# Substitutions in a minibinder against a ubiquitin-like domain

The target is a ubiquitin-like domain-containing protein from Agaricomycetes.

Target sequence: MADESEDVKPKLNLVVNYEGNHITVKVKANMAFKKIFEAAEKRFGKEPGTFKFVHEGQRLNAMDTPAQREMEDGDMIDAVLEQLGGGR

Starting binder: SEYELDKALDRIEDKFDAVVFEEEIGGETKYFLYLGTPNSDIIGLFGEKPIGDPYDSEEDIVELIENMSEEEIEELKEEVKEYLEEEAANQ

Predicted complex (target, then binder):
């Protein structure tokens, strides 16, 4: 039994990358990204809202799901520091 | 089996509104449990203080959580809450 492909449909391994640092989160395809983002922010020591999360050039919304974005097992999410105008 | 492990993790994730993730540290894969809920006080990260060290496998996370009593779960919630309140006060 090499793969749990049936379980992969409800669960995916998504790689969150921040400046070359990876974490891999196993999540349900219908789970809102919010939890994934929170885990990444906590792991990388950032306050909520500090990151924007991008997949293939598109910003992901916290209330969207991997299924809605048609993400596949092993897909990467780039965490990039959000510019909020704090340089004023 | 991996199927049974995934089902057990799914129950934990639903019960605690949690996420398991893995990270390579020092050439070894370590496993972390982020405890966060929209409506509860359990917000924290296993594998980081105050919650504990990273696990060597997902099975270790499942075994720990499934063997916890309700009292141990409440103590964990309180520890995480206290840690997060202290973190917020220092910002």
């Amino acid at each position: 039994m090499a793969d749990e492909s049936e379980d992969v449909k409800p669960k995916l391994n998504l790689v969150v990358n921040y400046e070359g640092n990876h974490i891999t989160v196993k999540v349900k395809a219908n789970m809102a990204f919010k939890k994934i983002f929170e885990a990444a922010e906590k792991r990388f020591g950032k306050e909520p809202g500090t990151f924007k999360f991008v997949h293939e050039g598109q910003r992901l919304n916290a209330m969207d799901t991997p299924a809605q974005r048609e993400m596949e097992d092993g897909d990467m999410i780039d965490a990039v520091l959000e510019q909020l105008g704090g340089g004023r | 089996s991996e199927y049974e492990l995934d089902k057990a993790l799914d129950r934990i994730e639903d019960k605690f509104d949690a996420v398991v993730f893995e990270e390579e540290i020092g050439g070894e894969t370590k496993y972390f449990l982020y405890l966060g809920t929209p409506n509860s006080d359990i917000i924290g990260l296993f594998g980081e203080k105050p919650i504990g060290d990273p696990y060597d496998s997902e099975e270790d996370i499942v075994e720990l959580i499934e063997n916890m009593s309700e009292e141990e779960i409440e103590e964990l919630k309180e520890e995480v809450k206290e840690y997060l309140e202290e973190e917020a006060a220092n910002q």

All structures here, and all calls on whether binding rises, falls or holds, are computed rather than measured.

## The paired strands and the target's helix

The first design is E22S + Y83E. Glu22, in the binder's first strand, pairs backbone to backbone with target Thr24, while Tyr83 in the third helix grazes target Lys42. In this variant, predicted recognition of the target is poorer than in the starting binder, which remains the parent sequence. No reliable bound arrangement emerges. Serine keeps the backbone groups needed for pairing, so the cost may lie in strand stability or the missing tyrosine ring.

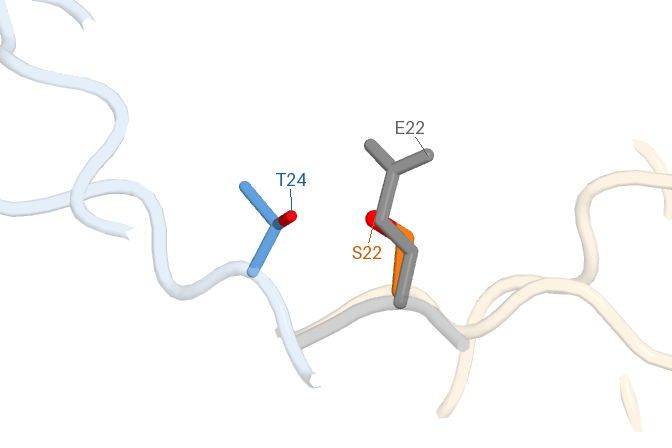
E22S beside target Thr24, with the old side chain in gray, the new one in orange and the target in blue. Throughout, dashed lines are the polar contacts of just the one model drawn; some don't hold up in repeat predictions, and the text doesn't count them.

Next is F32S + E48G. Binder Phe32, in the second strand, lightly touches target Arg43, and loop residue Glu48 has no steady partner on the target. Predicted binding deteriorates sharply versus the parent sequence. The complex cannot be modelled with confidence. Removing an aromatic ring may loosen the binder's sheet, and glycine may loosen the loop, but the two effects are not separated.

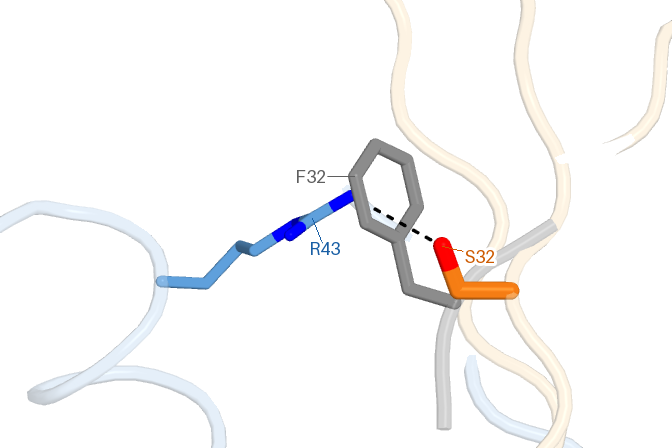
F32S, shown with target Arg43.

D17Y replaces an aspartate in the binder's first strand that lies against target Lys35 and forms a salt bridge with it. In comparison to the parent sequence, the binder carrying D17Y shows a large loss of predicted affinity. Its placement on the target is uncertain. A bulky, neutral tyrosine cannot pair with the lysine's charge, which probably accounts for the loss.

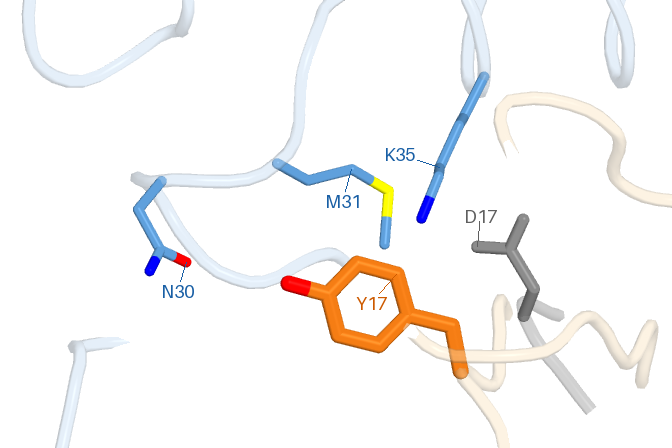
D17Y with target Asn30, Met31 and Lys35.

## The binder's first helix

D14L alters Asp14, a first-helix residue with no lasting target contact. The binder with D14L is predicted to be a hit comparable to the parent sequence, and the substitution is not kept. Leucine makes no steady contact either, suggesting that the interface has little need for a charge here.

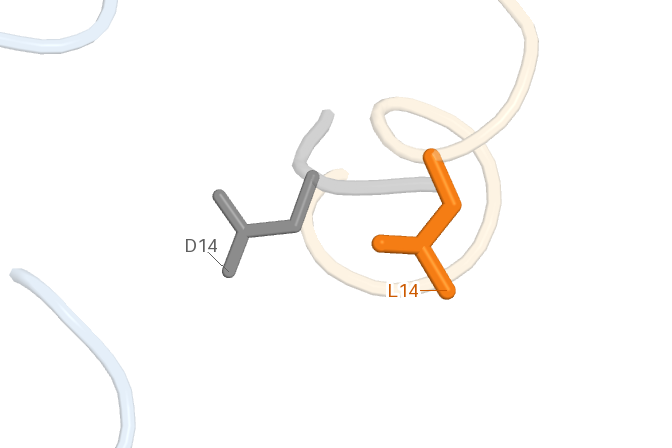
D14L, with the old binder laid onto the new pose and no target residue close enough to draw.

L9V shortens Leu9, which brushes target Lys11 from the same helix. The computed verdict is that the change is strongly destabilizing for binding. There is no trustworthy pose, and so light a contact hardly explains the drop. Valine branches next to the backbone and suits helices less well than leucine, so the binder's own structure may suffer.

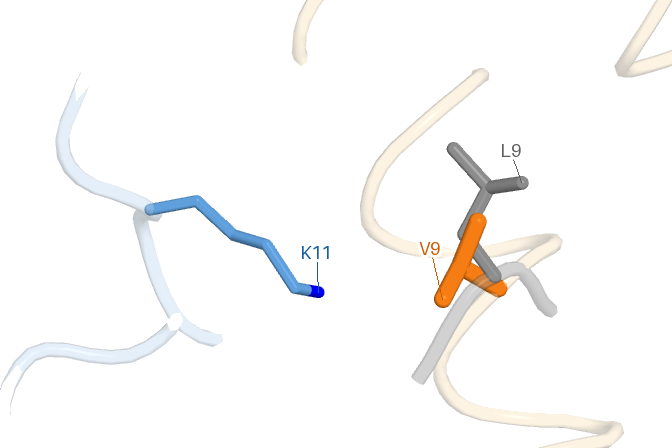
L9V beside target Lys11.

## Loops and contacts around the paired strands

F46S + Q91R changes loop residue Phe46 and the binder's last residue, Gln91, neither in steady contact with the target. With this pair adopted, the target is expected to be held more tightly, and the design becomes the parent sequence. Neither new residue engages the target steadily. Elsewhere, binder Ile42 settles against target Lys35, binder Asp41 meets target Glu38 despite their like charges, and binder Glu13 loses its salt bridge to target Lys11. A shift in the loop may contribute, but the contacts give no clear explanation.

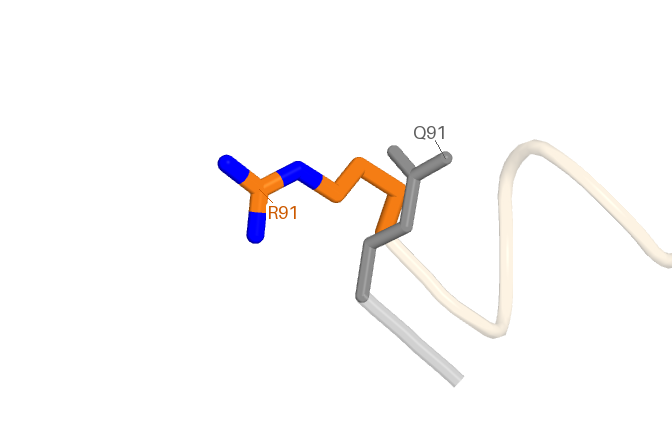
Q91R, with the old binder overlaid on the new pose and no target residue near enough to show.

In F32I + E87K, the replaced residues are Phe32, now resting on target Arg43, and third-helix Glu87, which just reaches target Lys42. Predicted recognition of the target is far poorer in this variant than in the parent sequence. Ile32 still contacts target Arg43, but Lys87 puts a positive charge near target Lys42. Binder Asp17 also loses a salt bridge to target Lys28. Repulsion is a plausible cause, as is losing a flat ring against the arginine.

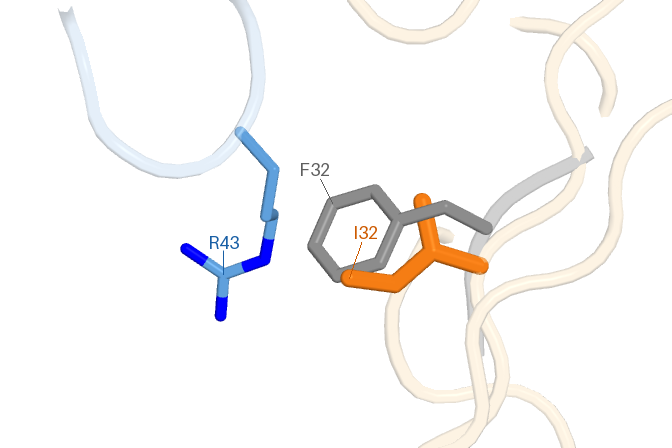
F32I next to target Arg43.

K7M + A18E replaces first-helix Lys7, which leans on target Val8, and first-strand Ala18, which skims target Lys26 and Met31. Modelled binding deteriorates greatly versus the parent sequence. Met7 preserves the valine contact, while Glu18 only grazes target Lys11, Lys26, Lys28 and Met31, forming no salt bridge. Neighboring binder Val19 loses contact with target Val27, so glutamate may be too large for this spot, although it is not tested alone.

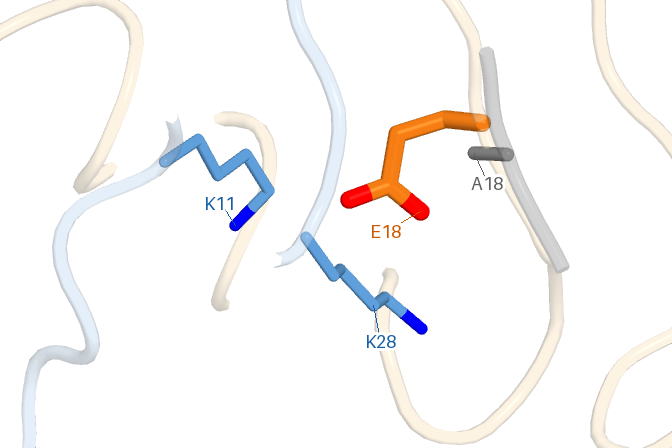
A18E with target Lys11 and Lys28.

L9D + E58L changes Leu9, which now lies against target Lys11, and second-helix Glu58, in marginal contact with target Lys26. Compared with the parent sequence, this binder shows a large loss of computed affinity. Asp9 forms a salt bridge with target Lys11, and Leu58 has no steady contact. However, binder Leu5 and Asp6 lose their packing and salt bridge, respectively, with target Lys26. Like valine, aspartate favors helices less than leucine does, and the new charge pair may not repay a disturbed helix.

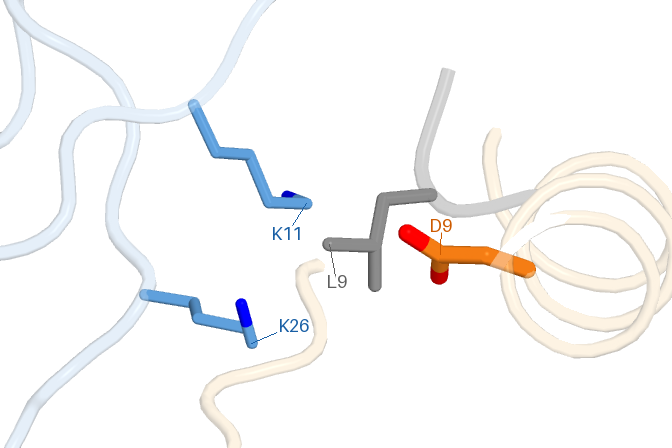
L9D with target Lys11 and Lys26.

D17Y is now made in the current parent sequence, where Asp17 forms salt bridges with both target Lys28 and Lys35. The binder with D17Y is a far weaker predicted hit than the parent sequence. Again no dependable complex is obtained, supporting the inference that this basic patch favors a small acidic partner.

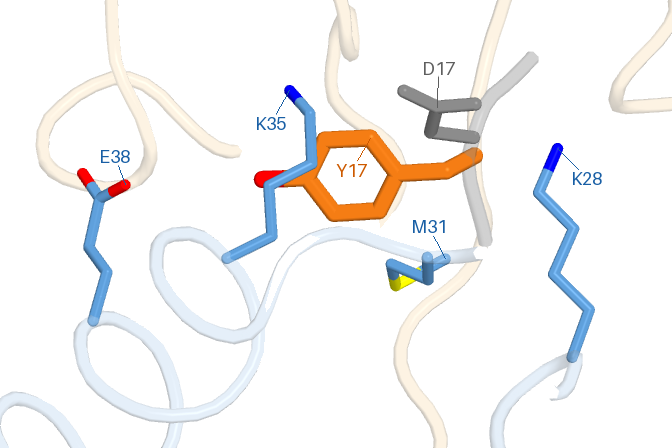
The D17Y variant laid onto the earlier design's pose, with target Lys28, Met31, Lys35 and Glu38.

L5A + I25V trims first-helix Leu5, which rests on target Lys26, and first-strand Ile25, which lightly meets target Arg43. The predicted verdict is strongly destabilizing for binding relative to the parent sequence. The binder's position is left unresolved. Alanine probably cannot cover the lysine's hydrocarbon stem as leucine does, though the shorter strand residue may share the blame.

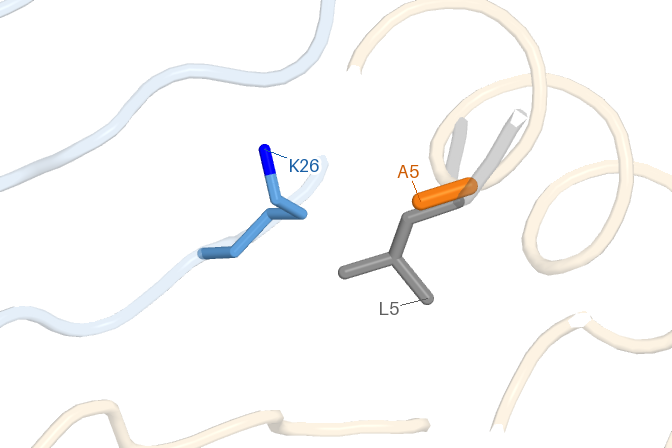
L5A beside target Lys26.

## The surface between the target's strand and helix

I42G removes the side chain of binder loop residue Ile42, which sits against Lys35 and Ala39 of the target's helix. Should I42G be adopted, the target is expected to be held much more weakly than by the parent sequence. Gly42 makes no steady contact, and binder Tyr34 and Asp41 lose their packing against target Lys42 and Glu38, respectively. Lost nonpolar cover and a floppier loop are both likely contributors.

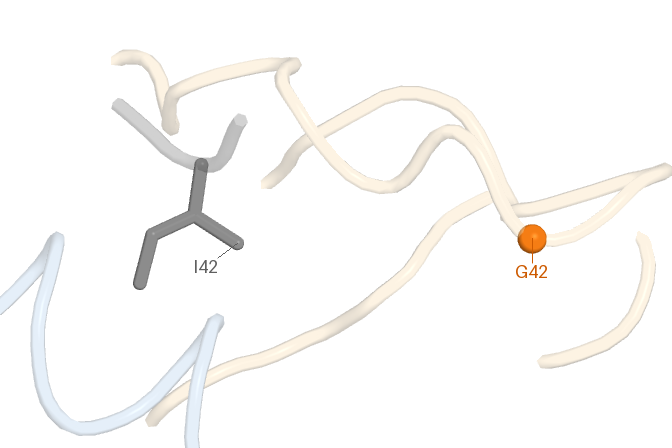
I42G, with the old binder laid onto the new pose and no target residue within drawing range.

F21H + F32D replaces two rings in the binder's sheet. Phe21 covers target Val25, Ala39 and Arg43, and Phe32 meets the same arginine. In this variant, modelled recognition is far poorer than in the parent sequence. No convincing pose is found. Polar side chains probably suit this largely nonpolar surface badly, even though aspartate could in principle pair with arginine.

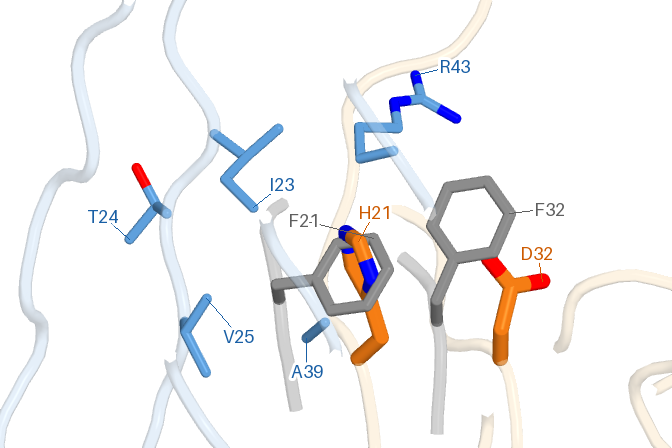
F21H + F32D with target Ile23, Thr24, Val25, Ala39 and Arg43.

F21I + N39D changes the same Phe21 along with Asn39, a binder loop residue without a steady target contact. Predicted binding improves over the parent sequence, and both substitutions are carried forward. Ile21 retains the contacts with target Val25, Ala39 and Arg43 and adds target Ile23, while Asp39 has no stable partner. Binder Asp41 leaves the like-charged target Glu38 for target Lys34, and binder Ile42 releases target Lys35. Better nonpolar fit or reduced repulsion could explain the gain, and neither substitution can be credited alone.

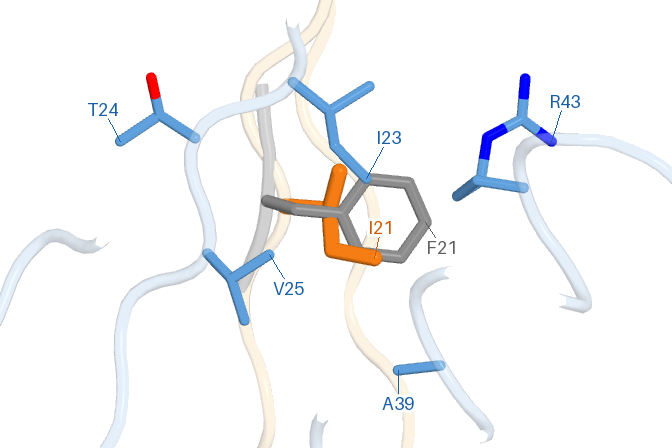
F21I among target Ile23, Thr24, Val25, Ala39 and Arg43.

E48F replaces binder loop residue Glu48, which still makes no lasting contact. In comparison to the parent sequence, the binder carrying E48F shows a gain in predicted affinity and takes its place. Phe48 lies against target Lys35 and Ala39. Binder Val19 gains target Val25, Tyr34 gains target Ala39, and the Gly47 backbone hydrogen-bonds to target Glu38. In exchange, binder Ile21 leaves target Ala39, and binder Thr37 and Ser40 lose backbone hydrogen bonds to target Lys35. Covering the helix with a ring appears to outweigh those losses.

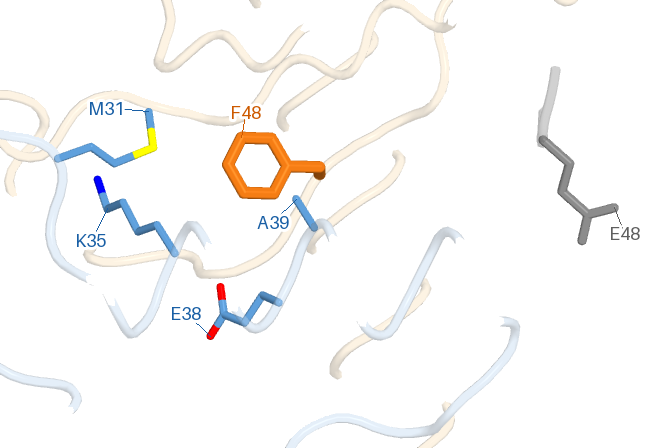
E48F with target Met31, Lys35, Glu38 and Ala39, the old binder laid onto the new pose.

I21T + E23F alters the binder's first strand. Ile21 contacts target Ile23, Val25 and Arg43, while Glu23 touches target Ile23 and forms a salt bridge with target Arg43. This binder is predicted to be a much weaker hit than the parent sequence. Thr21 only grazes the target, and Phe23 touches both of the glutamate's partners but cannot make the salt bridge. Binder Phe32 also loses target Arg43. Thinner packing and the missing charge pair may both matter.

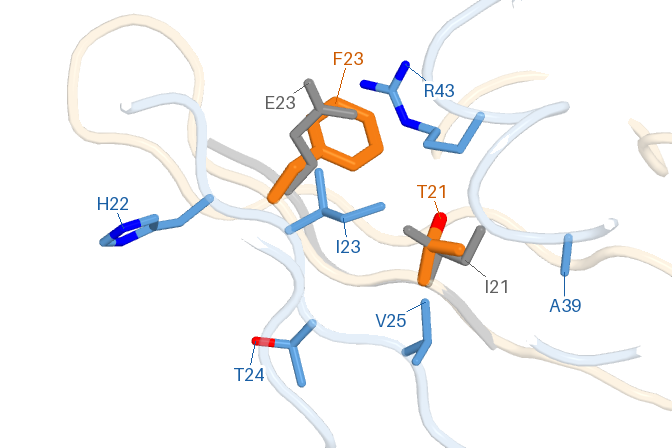
I21T + E23F with target His22, Ile23, Thr24, Val25, Ala39 and Arg43.

D39E + F48D lengthens binder Asp39, which has no steady contact, and replaces Phe48, which covers target Lys35 and Ala39. The computed verdict is destabilizing for binding, so the parent sequence stays. Neither new residue holds on to the target, and the surrounding contact changes that came with E48F are reversed. This points to loss of the ring as the likely cause.

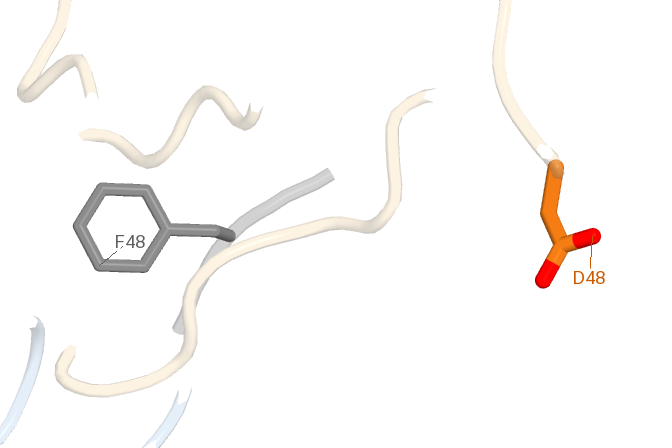
F48D, with the old binder overlaid on the new pose and no target residue close enough to draw.

## The whole interface

The best design carries F21I + N39D + F46S + E48F + Q91R. Its predicted binding is far better than that of the starting binder, and its interface is modelled with confidence.

Final binder: SEYELDKALDRIEDKFDAVVIEEEIGGETKYFLYLGTPDSDIIGLSGFKPIGDPYDSEEDIVELIENMSEEEIEELKEEVKEYLEEEAANR

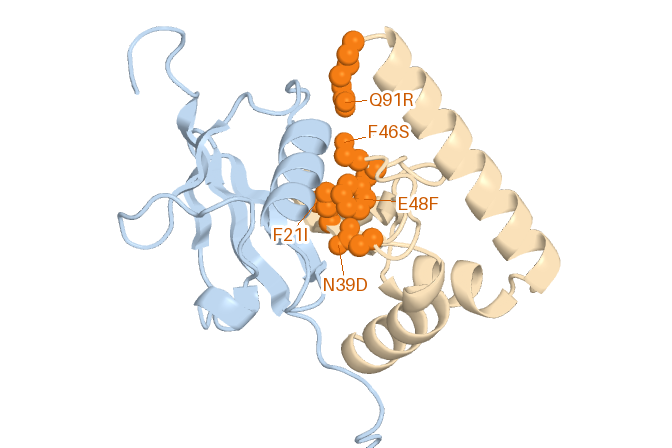
The final complex, with the target in pale blue, the binder in pale orange and the side chains that differ from the start as orange spheres.

The predictions favor a binder that extends the target's sheet, with the backbones of binder Val20 and Glu22 paired to target Lys26 and Thr24. Beside this pairing, they favor nonpolar side chains at binder positions 19 and 21, here valine and isoleucine, over target Ile23, Val25, Val27 and Met31. Binder Phe32, Tyr34 and Phe48 lay aromatic rings along the target's helix from Lys35 to Arg43. Of the retained substitutions, only E48F has its benefit shown in isolation.

Around this core, the models favor acidic side chains facing the target's basic ones: Asp17 with target Lys35, Glu23 with target Arg43, Glu87 with target Lys42 and Asp6 with target Lys26. In the first helix, Leu5 packs against target Lys26, and Leu9 against both target Lys11 and Lys26.

The predictions disfavor tyrosine at binder position 17 and valine at 9, as well as glycine at 42 when that residue faces the target's helix. Paired substitutions argue, less directly, against polar residues at binder positions 21 and 32, aspartate at 9 or 48, alanine at 5, glutamate at 18, phenylalanine at 23 and a positive charge at 87.